Mutating a nanobody against an Actinomycetes phosphopantetheine binding protein

The target was a phosphopantetheine binding protein from Actinomycetes, or possibly one domain of it: MDDMLVSGSAPASSQDDLRRWLTARVADYLECPAEGIDPLVPLGEYGLDSVVALAVAGEIEDHLNVTLDSTVLWDHPSIDALARYLHPTD

The starting nanobody, numbered sequentially rather than by an antibody scheme, was: QVQLVESGGGLVQAGGSLRLSCAASGSDSPFRAFGWYRQAPGKQRDFLAVINRSGSTEYADSVKGRFTISRDNAKNTAYLQMNSLKVEDTAVYYCAAIRPSGKPKRYWGQGTQVTVSS

This is the structural model for those sequences.
């Protein structure tokens, strides 16, 4: 009855969960549907400026309970790059 | 209702210093981010500096080393310390902030004039 695999049967895609979460956060900031955001496109191309970028970085820190360098969105500028950096699956 | 009020602008000689303040009201919780921008006559509004809730900062290259952004979360107030001011720093300075919770919304202050004379 006890389920030791709770997180393990969560899709091996907890990176995918993070990708979806990031997309929703960015969509809220851009005031657009999540479907309008390509996870491979650098966020600066959607007009996400430095103030929003650093706000999003702070939300990631709170969500994952981690500390990030201030350059994280500079170093990993797309949703896909961020998700792979923050949650390497393999 | 969220409101941002800038203060601390004025006339200063080149080489001088000014400290701007941006007081945010309408919530007791720390705002997600504060940013400073400026707009000179006939120019676009330019980004200067940002600070997030954890204190991480970024600066435009044009002001790195001369300007410092900081915040006091208990007062929901951001500051811009401007040193080594130049005539080309003359502009209206705007504060922006992103509210603490709910839908992320950016608010703008009314601006404060900074005039640097040679």
């Amino acid at each position: 009855m006890d389920d030791m695999l709770v997180s393990g049967s969560a899709p091996a895609s907890s990176q995918d969960d993070l990708r979806r979460w990031l997309t929703a956060r960015v969509a809220d900031y851009l005031e657009c549907p999540a479907e309008g955001i390509d996870p491979l496109v650098p966020l600066g191309e959607y007009g996400l400026d430095s103030v929003v970028a650093l706000a999003v970085a702070g939300e990631i820190e709170d969500h994952l309970n981690v500390t990030l360098d201030s350059t994280v969105l500079w170093d990993h500028p797309s949703i896909d790059a961020l998700a792979r950096y923050l949650h390497p699956t393999d | 209702q969220v409101q941002l009020v800038e203060s601390g602008g004025g006339l200063v000689q080149a080489g001088g210093s000014l400290r701007l303040s941006c007081a945010a009201s309408g919530s007791d919780s720390p705002f997600r981010a504060f940013g400073w921008y400026r707009q000179a006559p006939g120019k676009q509004r330019d980004f200067l500096a940002v600070i997030n809730r954890s204190g991480s900062t970024e600066y435009a290259d044009s002001v790195k080393g001369r300007f410092t952004i900081s915040r006091d979360n208990a007062k929901n107030t951001a500051y811009l310390q401007m040193n080594s001011l130049k005539v080309e720093d003359t502009a209206v300075y705007y504060c922006a902030a992103i509210r603490p919770s709910g839908k992320p919304k950016r608010y703008w202050g009314q601006g404060t004039q900074v005039t640097v004379s040679s």

All structures and effects described here were computed, not measured by experiment.

1. The first mutant was I98V, in CDR3, where the isoleucine rested against the target's Y29 and V51. Against the starting design, it lost on predicted affinity and was set aside. The valine kept Y29 but traded V51 for A55. Elsewhere, binder F47 lost target V51, and binder N52 and E58 each lost a contact with target L54. Removing one methyl group seemed to have loosened the fit well beyond the mutated site.

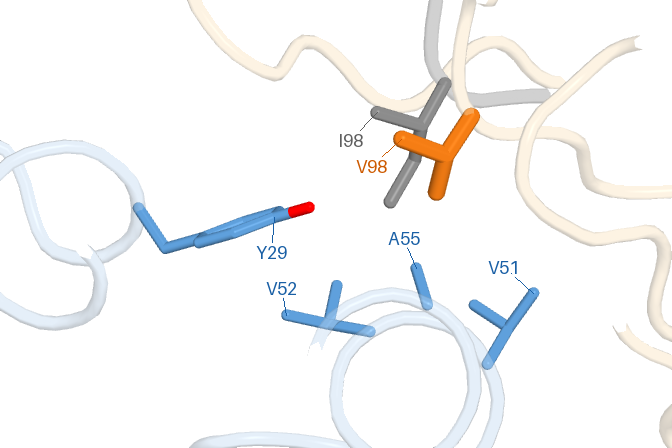
I98V with target Y29, V51, V52 and A55, showing the old side chain in gray, the new one in orange and the target's residues in blue. Here and below, any dashes link polar atoms that lie close in one sampled model; some don't hold up in repeat predictions, and the text doesn't count them.

2. S54R replaced a CDR2 serine that hydrogen bonded to the target's E61. Incorporating it boosted predicted affinity, making this the best design so far. The arginine lay along E61, formed salt bridges with target E61 and D62, and hydrogen bonded to the backbone of E61 and V66. Binder K103 also picked up a salt bridge with target D28. The likely advantage was reach, since a long side chain with a polar end could cover acidic surface that serine only approached.

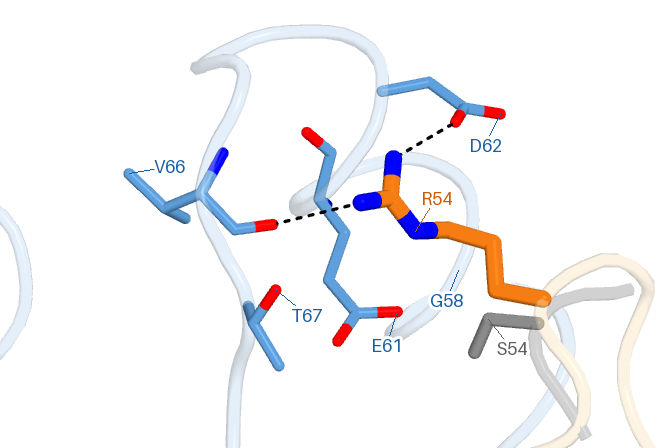
S54R with target G58, E61, D62, V66 and T67.

3. I98V was next made on the S54R background, where I98 still met the target's Y29 and V51. The mutant was predicted to lose a great deal of affinity and was dropped. The valine left both partners for target V52 and A55. Binder R106 gained target V51, but F47 again lost it, and the binder's R54 and S56 lost their contacts with target V66 and L54, respectively. Apparently the shorter side chain could not fill the same hydrophobic space without the interface shifting.

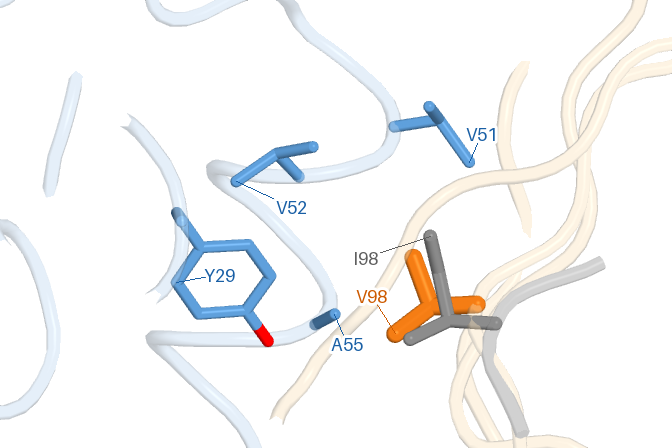
I98V with target Y29, V51, V52 and A55.

4. G35S/R54Y/K103R changed a residue in each CDR. G35 only grazed the target's V51, R54 engaged target E61, D62 and V66, and K103 paired with target D28. With the best design so far as the baseline, the combination raised predicted affinity, and all three mutations were carried forward. S35 still only grazed V51, and R103 had no lasting partner. Y54 lay across target G58, E61 and D62 and hydrogen bonded to D62. Binder S56 and R106 gained target S70 and V51, respectively, while A33 lost A55, and Y37 and I98 lost V51. A ring lying on the helix beside a glycine was a plausible source of the gain, though no mutation was isolated. The salt bridges from binder positions 54 and 103 were evidently dispensable.

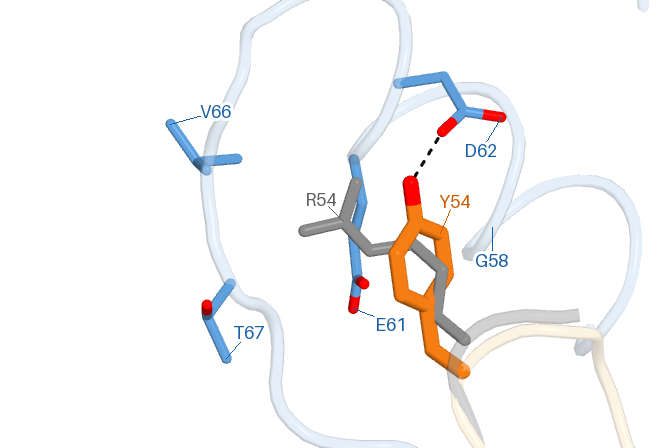
R54Y with target G58, E61, D62, V66 and T67.

5. G102E altered a CDR3 glycine that had no steady contact with the target. When it was introduced, predicted binding was greatly weakened, so the glycine stayed. E102 hydrogen bonded to target R25 through its backbone, without forming a salt bridge, and binder R32 came close to the like charge of R25. These contacts did not clearly explain so large a loss. The loop may have needed glycine's flexibility, or the added acid may have been unwelcome near an already acidic target.

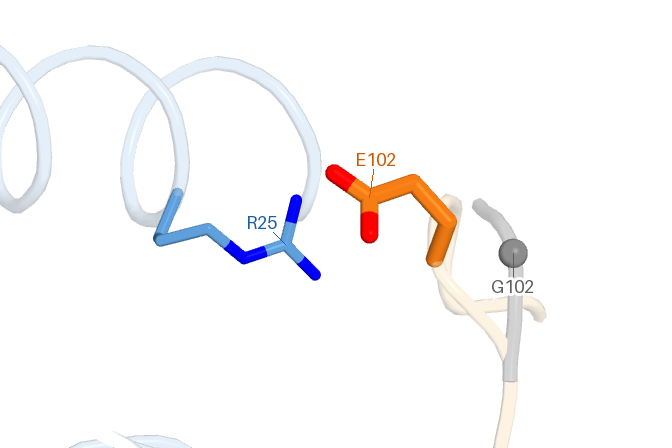
G102E with target R25.

6. The next mutant was N52S/E58D/I98N. Binder N52 lay against the target's L54 and hydrogen bonded to its backbone, E58 also touched L54, and I98 met target Y29. With the binder carrying all three, predicted affinity fell steeply, and the mutant was rejected. It could not be placed reliably on the target, so there were no new contacts to read. Shortening N52 and making position 98 polar were both plausible costs, but the blame could not be divided.

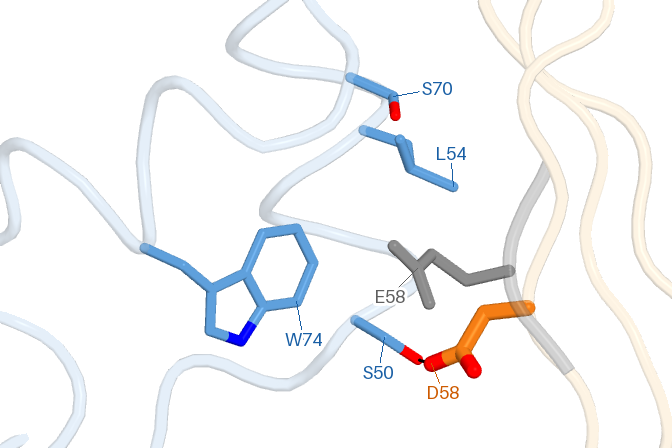
E58D with target S50, L54, S70 and W74.

7. S56Y enlarged a CDR2 serine that sat against the target's S70. Against the best design so far, it lost heavily on predicted affinity and was not kept. The tyrosine retained S70, leaned on target E61, and hydrogen bonded to E61 and the backbone of target L68. On contacts alone it looked like an improvement, so they did not account for the result. Perhaps the ring crowded a region that binder Y54 already occupied.

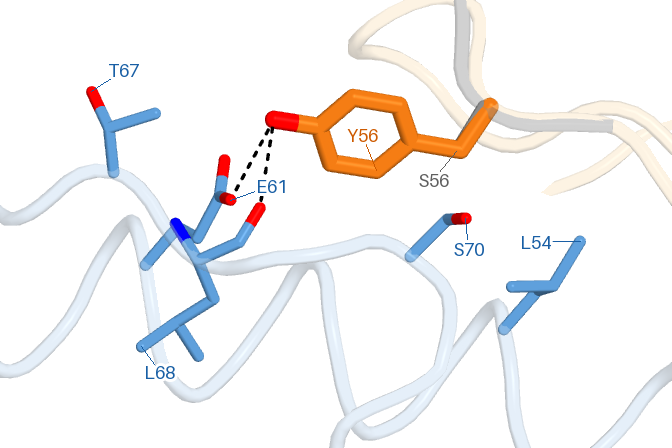
S56Y with target L54, E61, T67, L68 and S70.

8. V50W changed the CDR2 valine that nestled against the target's S50, V51 and L54. Incorporating it sharply reduced predicted affinity, and the valine was retained. The model found no dependable binding arrangement. Valine already met the target helix closely, so there was probably no room for an indole ring, however hydrophobic.

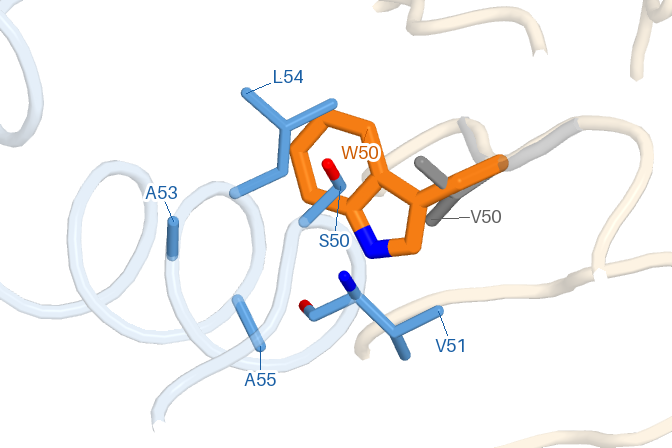
V50W, with the mutant laid onto the earlier design's pose, beside target S50, V51, A53, L54 and A55.

9. In N52G/P104I/R106M, the residues replaced were N52, which held the target's L54, P104, which rested on target D28 and Y29, and R106, which lay against target V51. The mutant was predicted to lose much of its affinity and went no further. Its position on the target was uncertain. Glycine removed the side chain that had met L54, and replacing proline may have relaxed CDR3, but neither effect could be separated from that of R106M.

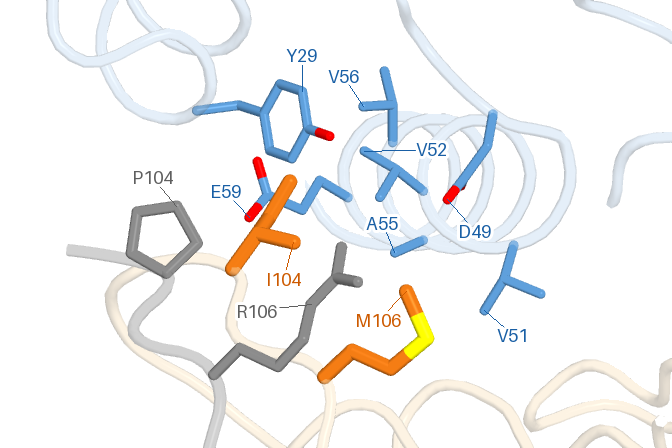
P104I and R106M with target Y29, D49, V51, V52, A55, V56 and E59.

10. I98L swapped the isoleucine touching the target's Y29 for its isomer. With the best design so far as the baseline, it lowered predicted affinity greatly, so I98 remained. The leucine only brushed target Y29, V51 and A55. Valine had the same branching as isoleucine and leucine the same size, yet neither could stand in, which suggested that the site depended on isoleucine's particular shape.

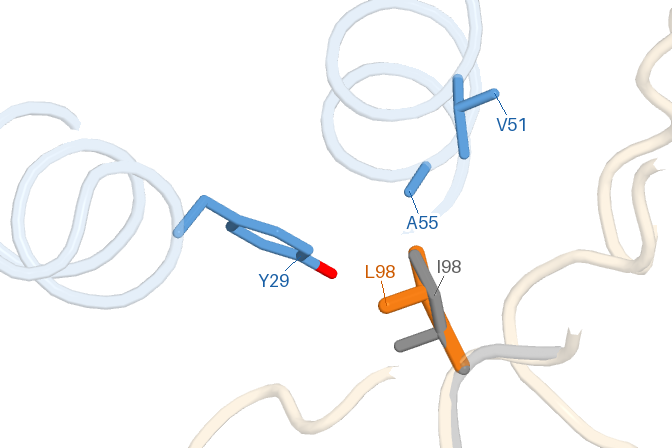
I98L with target Y29, V51 and A55.

11. R32N/R103V/P104T replaced the CDR1 arginine that formed a salt bridge with the target's E59, a CDR3 arginine with no steady partner, and the proline on target D28 and Y29. When these were introduced, predicted binding was much weakened, and none was kept. N32 hydrogen bonded to Y29 instead of pairing with E59, V103 stayed clear of the target, and T104 hydrogen bonded to D28 while still touching Y29. Binder I98 regained target V51 as R106 lost it. The new hydrogen bonds may have been poor compensation for the salt bridge and the proline's rigidity, and the loss of two positive charges could also have mattered against this acidic surface.

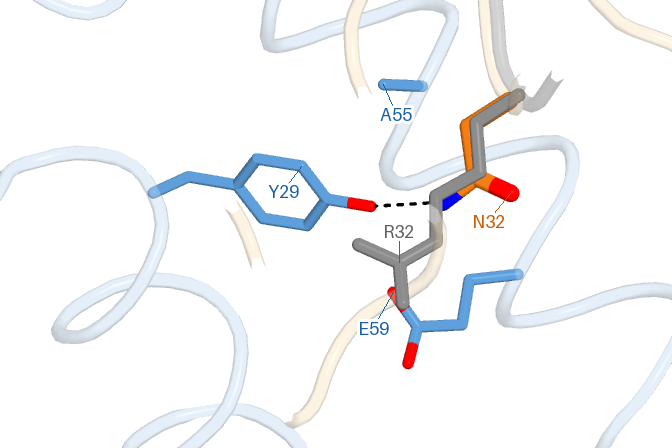
R32N with target Y29, A55 and E59.

12. V50R put a long, charged side chain in place of the valine against the target's S50, V51 and L54. With this mutation, the binder's predicted affinity fell a long way, and it was discarded. No trustworthy complex emerged. Although target D49 was nearby, the immediate surroundings were close-fitting and largely nonpolar. As with tryptophan, bulk was the likely problem, here compounded by burying a charge.

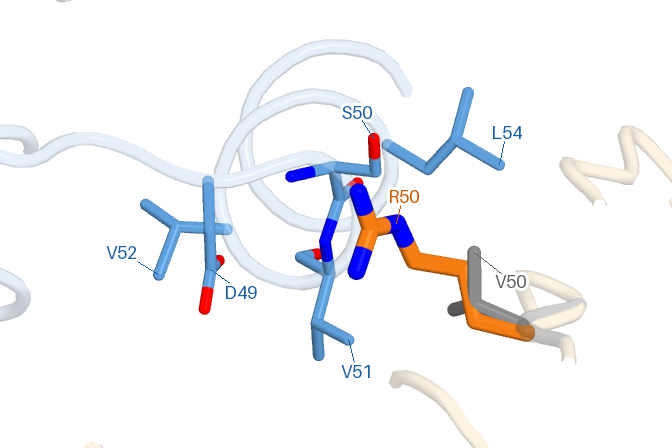
V50R, with the mutant laid onto the earlier design's pose, beside target D49, S50, V51, V52 and L54.

13. S56Y/E58S/P104W changed the binder residues touching, in turn, the target's S70, its L54, and its D28 and Y29. Against the best design so far, the mutant lost by a wide margin on predicted affinity and was set aside. The model could not settle how it would bind. S56Y had been costly on its own and might have been enough, so little could be concluded about the other two mutations.

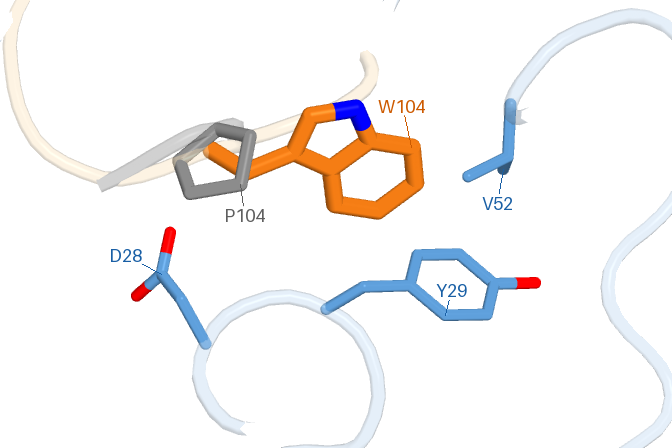
P104W with target D28, Y29 and V52.

14. E58D, made alone, shortened by one methylene the CDR2 glutamate that lay against the target's L54. Incorporating it boosted predicted affinity, and this became the best design so far. The aspartate left L54, hydrogen bonded to target S50 and tucked against S50 and W74. Binder R32 also drew near target R25, a like-charge approach that was evidently tolerable. With the charge unchanged, the gain probably came from placing the carboxylate better, near the start of a target helix. In hindsight, the loss in mutant 6 more likely came from N52S, I98N or the combination than from E58D itself.

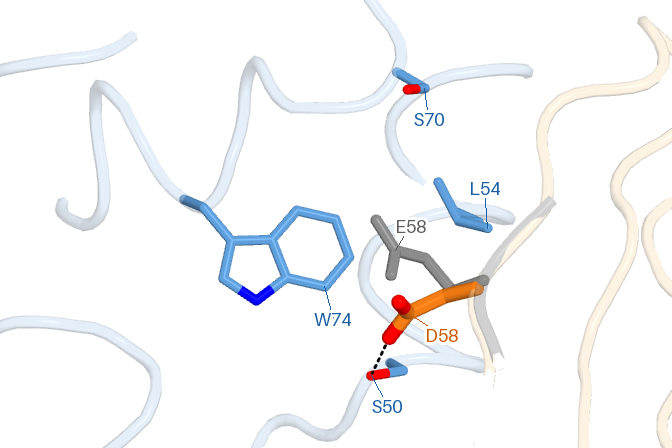
E58D with target S50, L54, S70 and W74.

15. S56V/P104Q/R106M was made on this new background, where binder S56 touched the target's S70, P104 its D28 and Y29, and R106 its V51. The mutant was predicted to lose a large part of its affinity and was dropped. It yielded no reliable placement. Every mutant lacking P104 had fared badly, consistent with the proline shaping CDR3, but each carried other mutations too. The same caution applied to R106M.

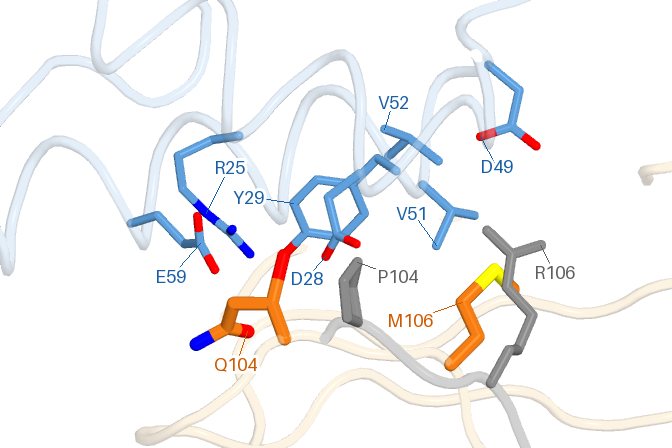
P104Q and R106M with target R25, D28, Y29, D49, V51, V52 and E59.

16. N52L replaced the asparagine that lay against the target's L54 and hydrogen bonded to its backbone. With the best design so far as the baseline, it lowered predicted affinity severely, so N52 stayed. The binding arrangement was again uncertain. Leucine is roughly similar in shape but has no side-chain hydrogen bond to offer, which pointed to the amide as the important feature. The earlier losses with serine and glycine fitted that reading, although they came with other mutations.

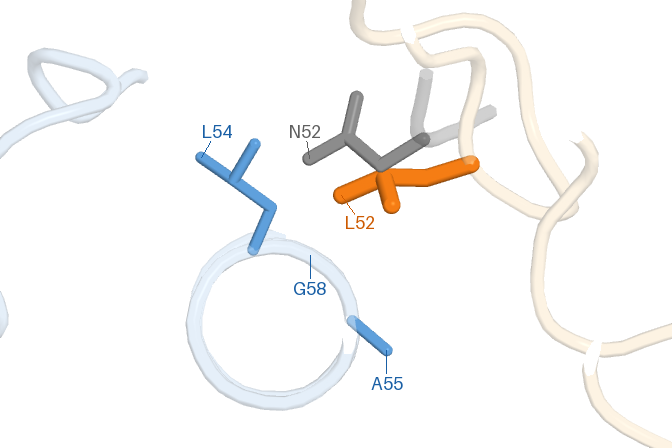
N52L with target L54, A55 and G58.

17. R32Y replaced the arginine that lay along the target's E59 and formed a salt bridge with it, close to the like-charged target R25. When it was introduced, predicted binding was weakened, and the arginine was kept. The tyrosine still touched E59 but could not pair with its charge. Binder R103 gained target D28, while F47 and V50 lost target S50 and D58 lost W74. The salt bridge seemed to be worth more than relief from R25, in line with the loss in the mutant containing R32N.

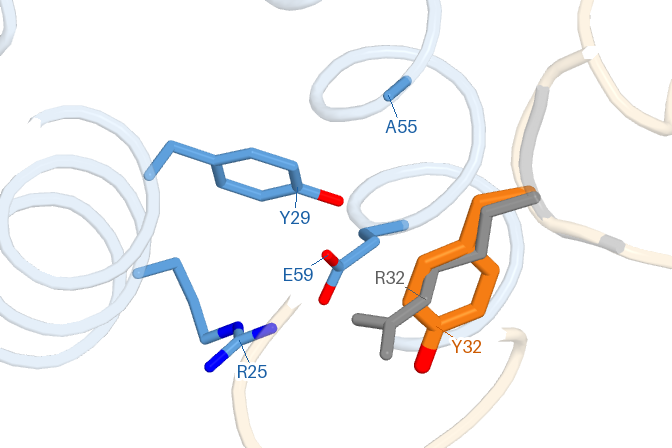
R32Y with target R25, Y29, A55 and E59.

The best design overall was mutant 14, which carried G35S/S54Y/E58D/K103R relative to the start. It was predicted to bind far better than the starting nanobody, and its interface was modelled with confidence.

Its sequence was: QVQLVESGGGLVQAGGSLRLSCAASGSDSPFRAFSWYRQAPGKQRDFLAVINRYGSTDYADSVKGRFTISRDNAKNTAYLQMNSLKVEDTAVYYCAAIRPSGRPKRYWGQGTQVTVSS

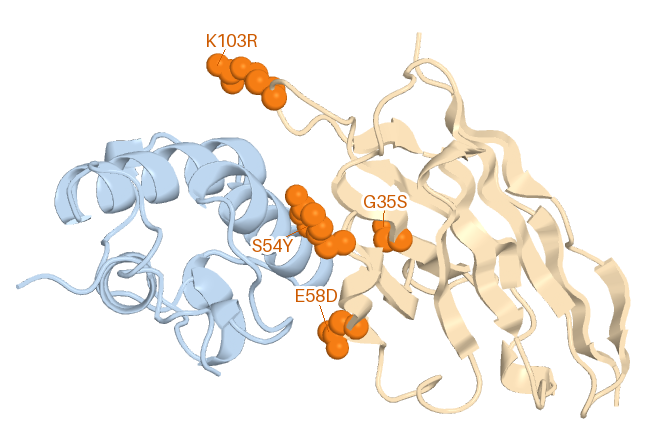
The whole final complex, with the target in pale blue, the binder in pale orange and the side chains that differ from the start as orange spheres.

The predictions favored a close fit of modestly sized side chains around the target's S50, V51 and L54. Binder V50 met all three, supported by F47 on S50 and V51, and by S35 and R106 on V51. Position 52 appeared to need asparagine for its hydrogen bond to the L54 backbone, and position 58 did better with aspartate than glutamate, engaging target S50 and W74. At the target's Y29, the preferred partners were isoleucine at binder position 98 and, less certainly, proline at 104.

Along the acidic side of the site, the predictions favored arginine at binder position 32 for target E59, while R53, never varied, paired with target D62. Position 54 suited a large side chain with a polar end, with tyrosine across target G58, E61 and D62 in the best combination. They argued against bulk at binder positions 50 and 56, even conservative swaps at 98, removing the amide at 52 or the charge at 32, and glutamate in place of G102. Extra contacts did not by themselves improve predicted binding, and a slightly different side-chain length or shape was enough to move it either way.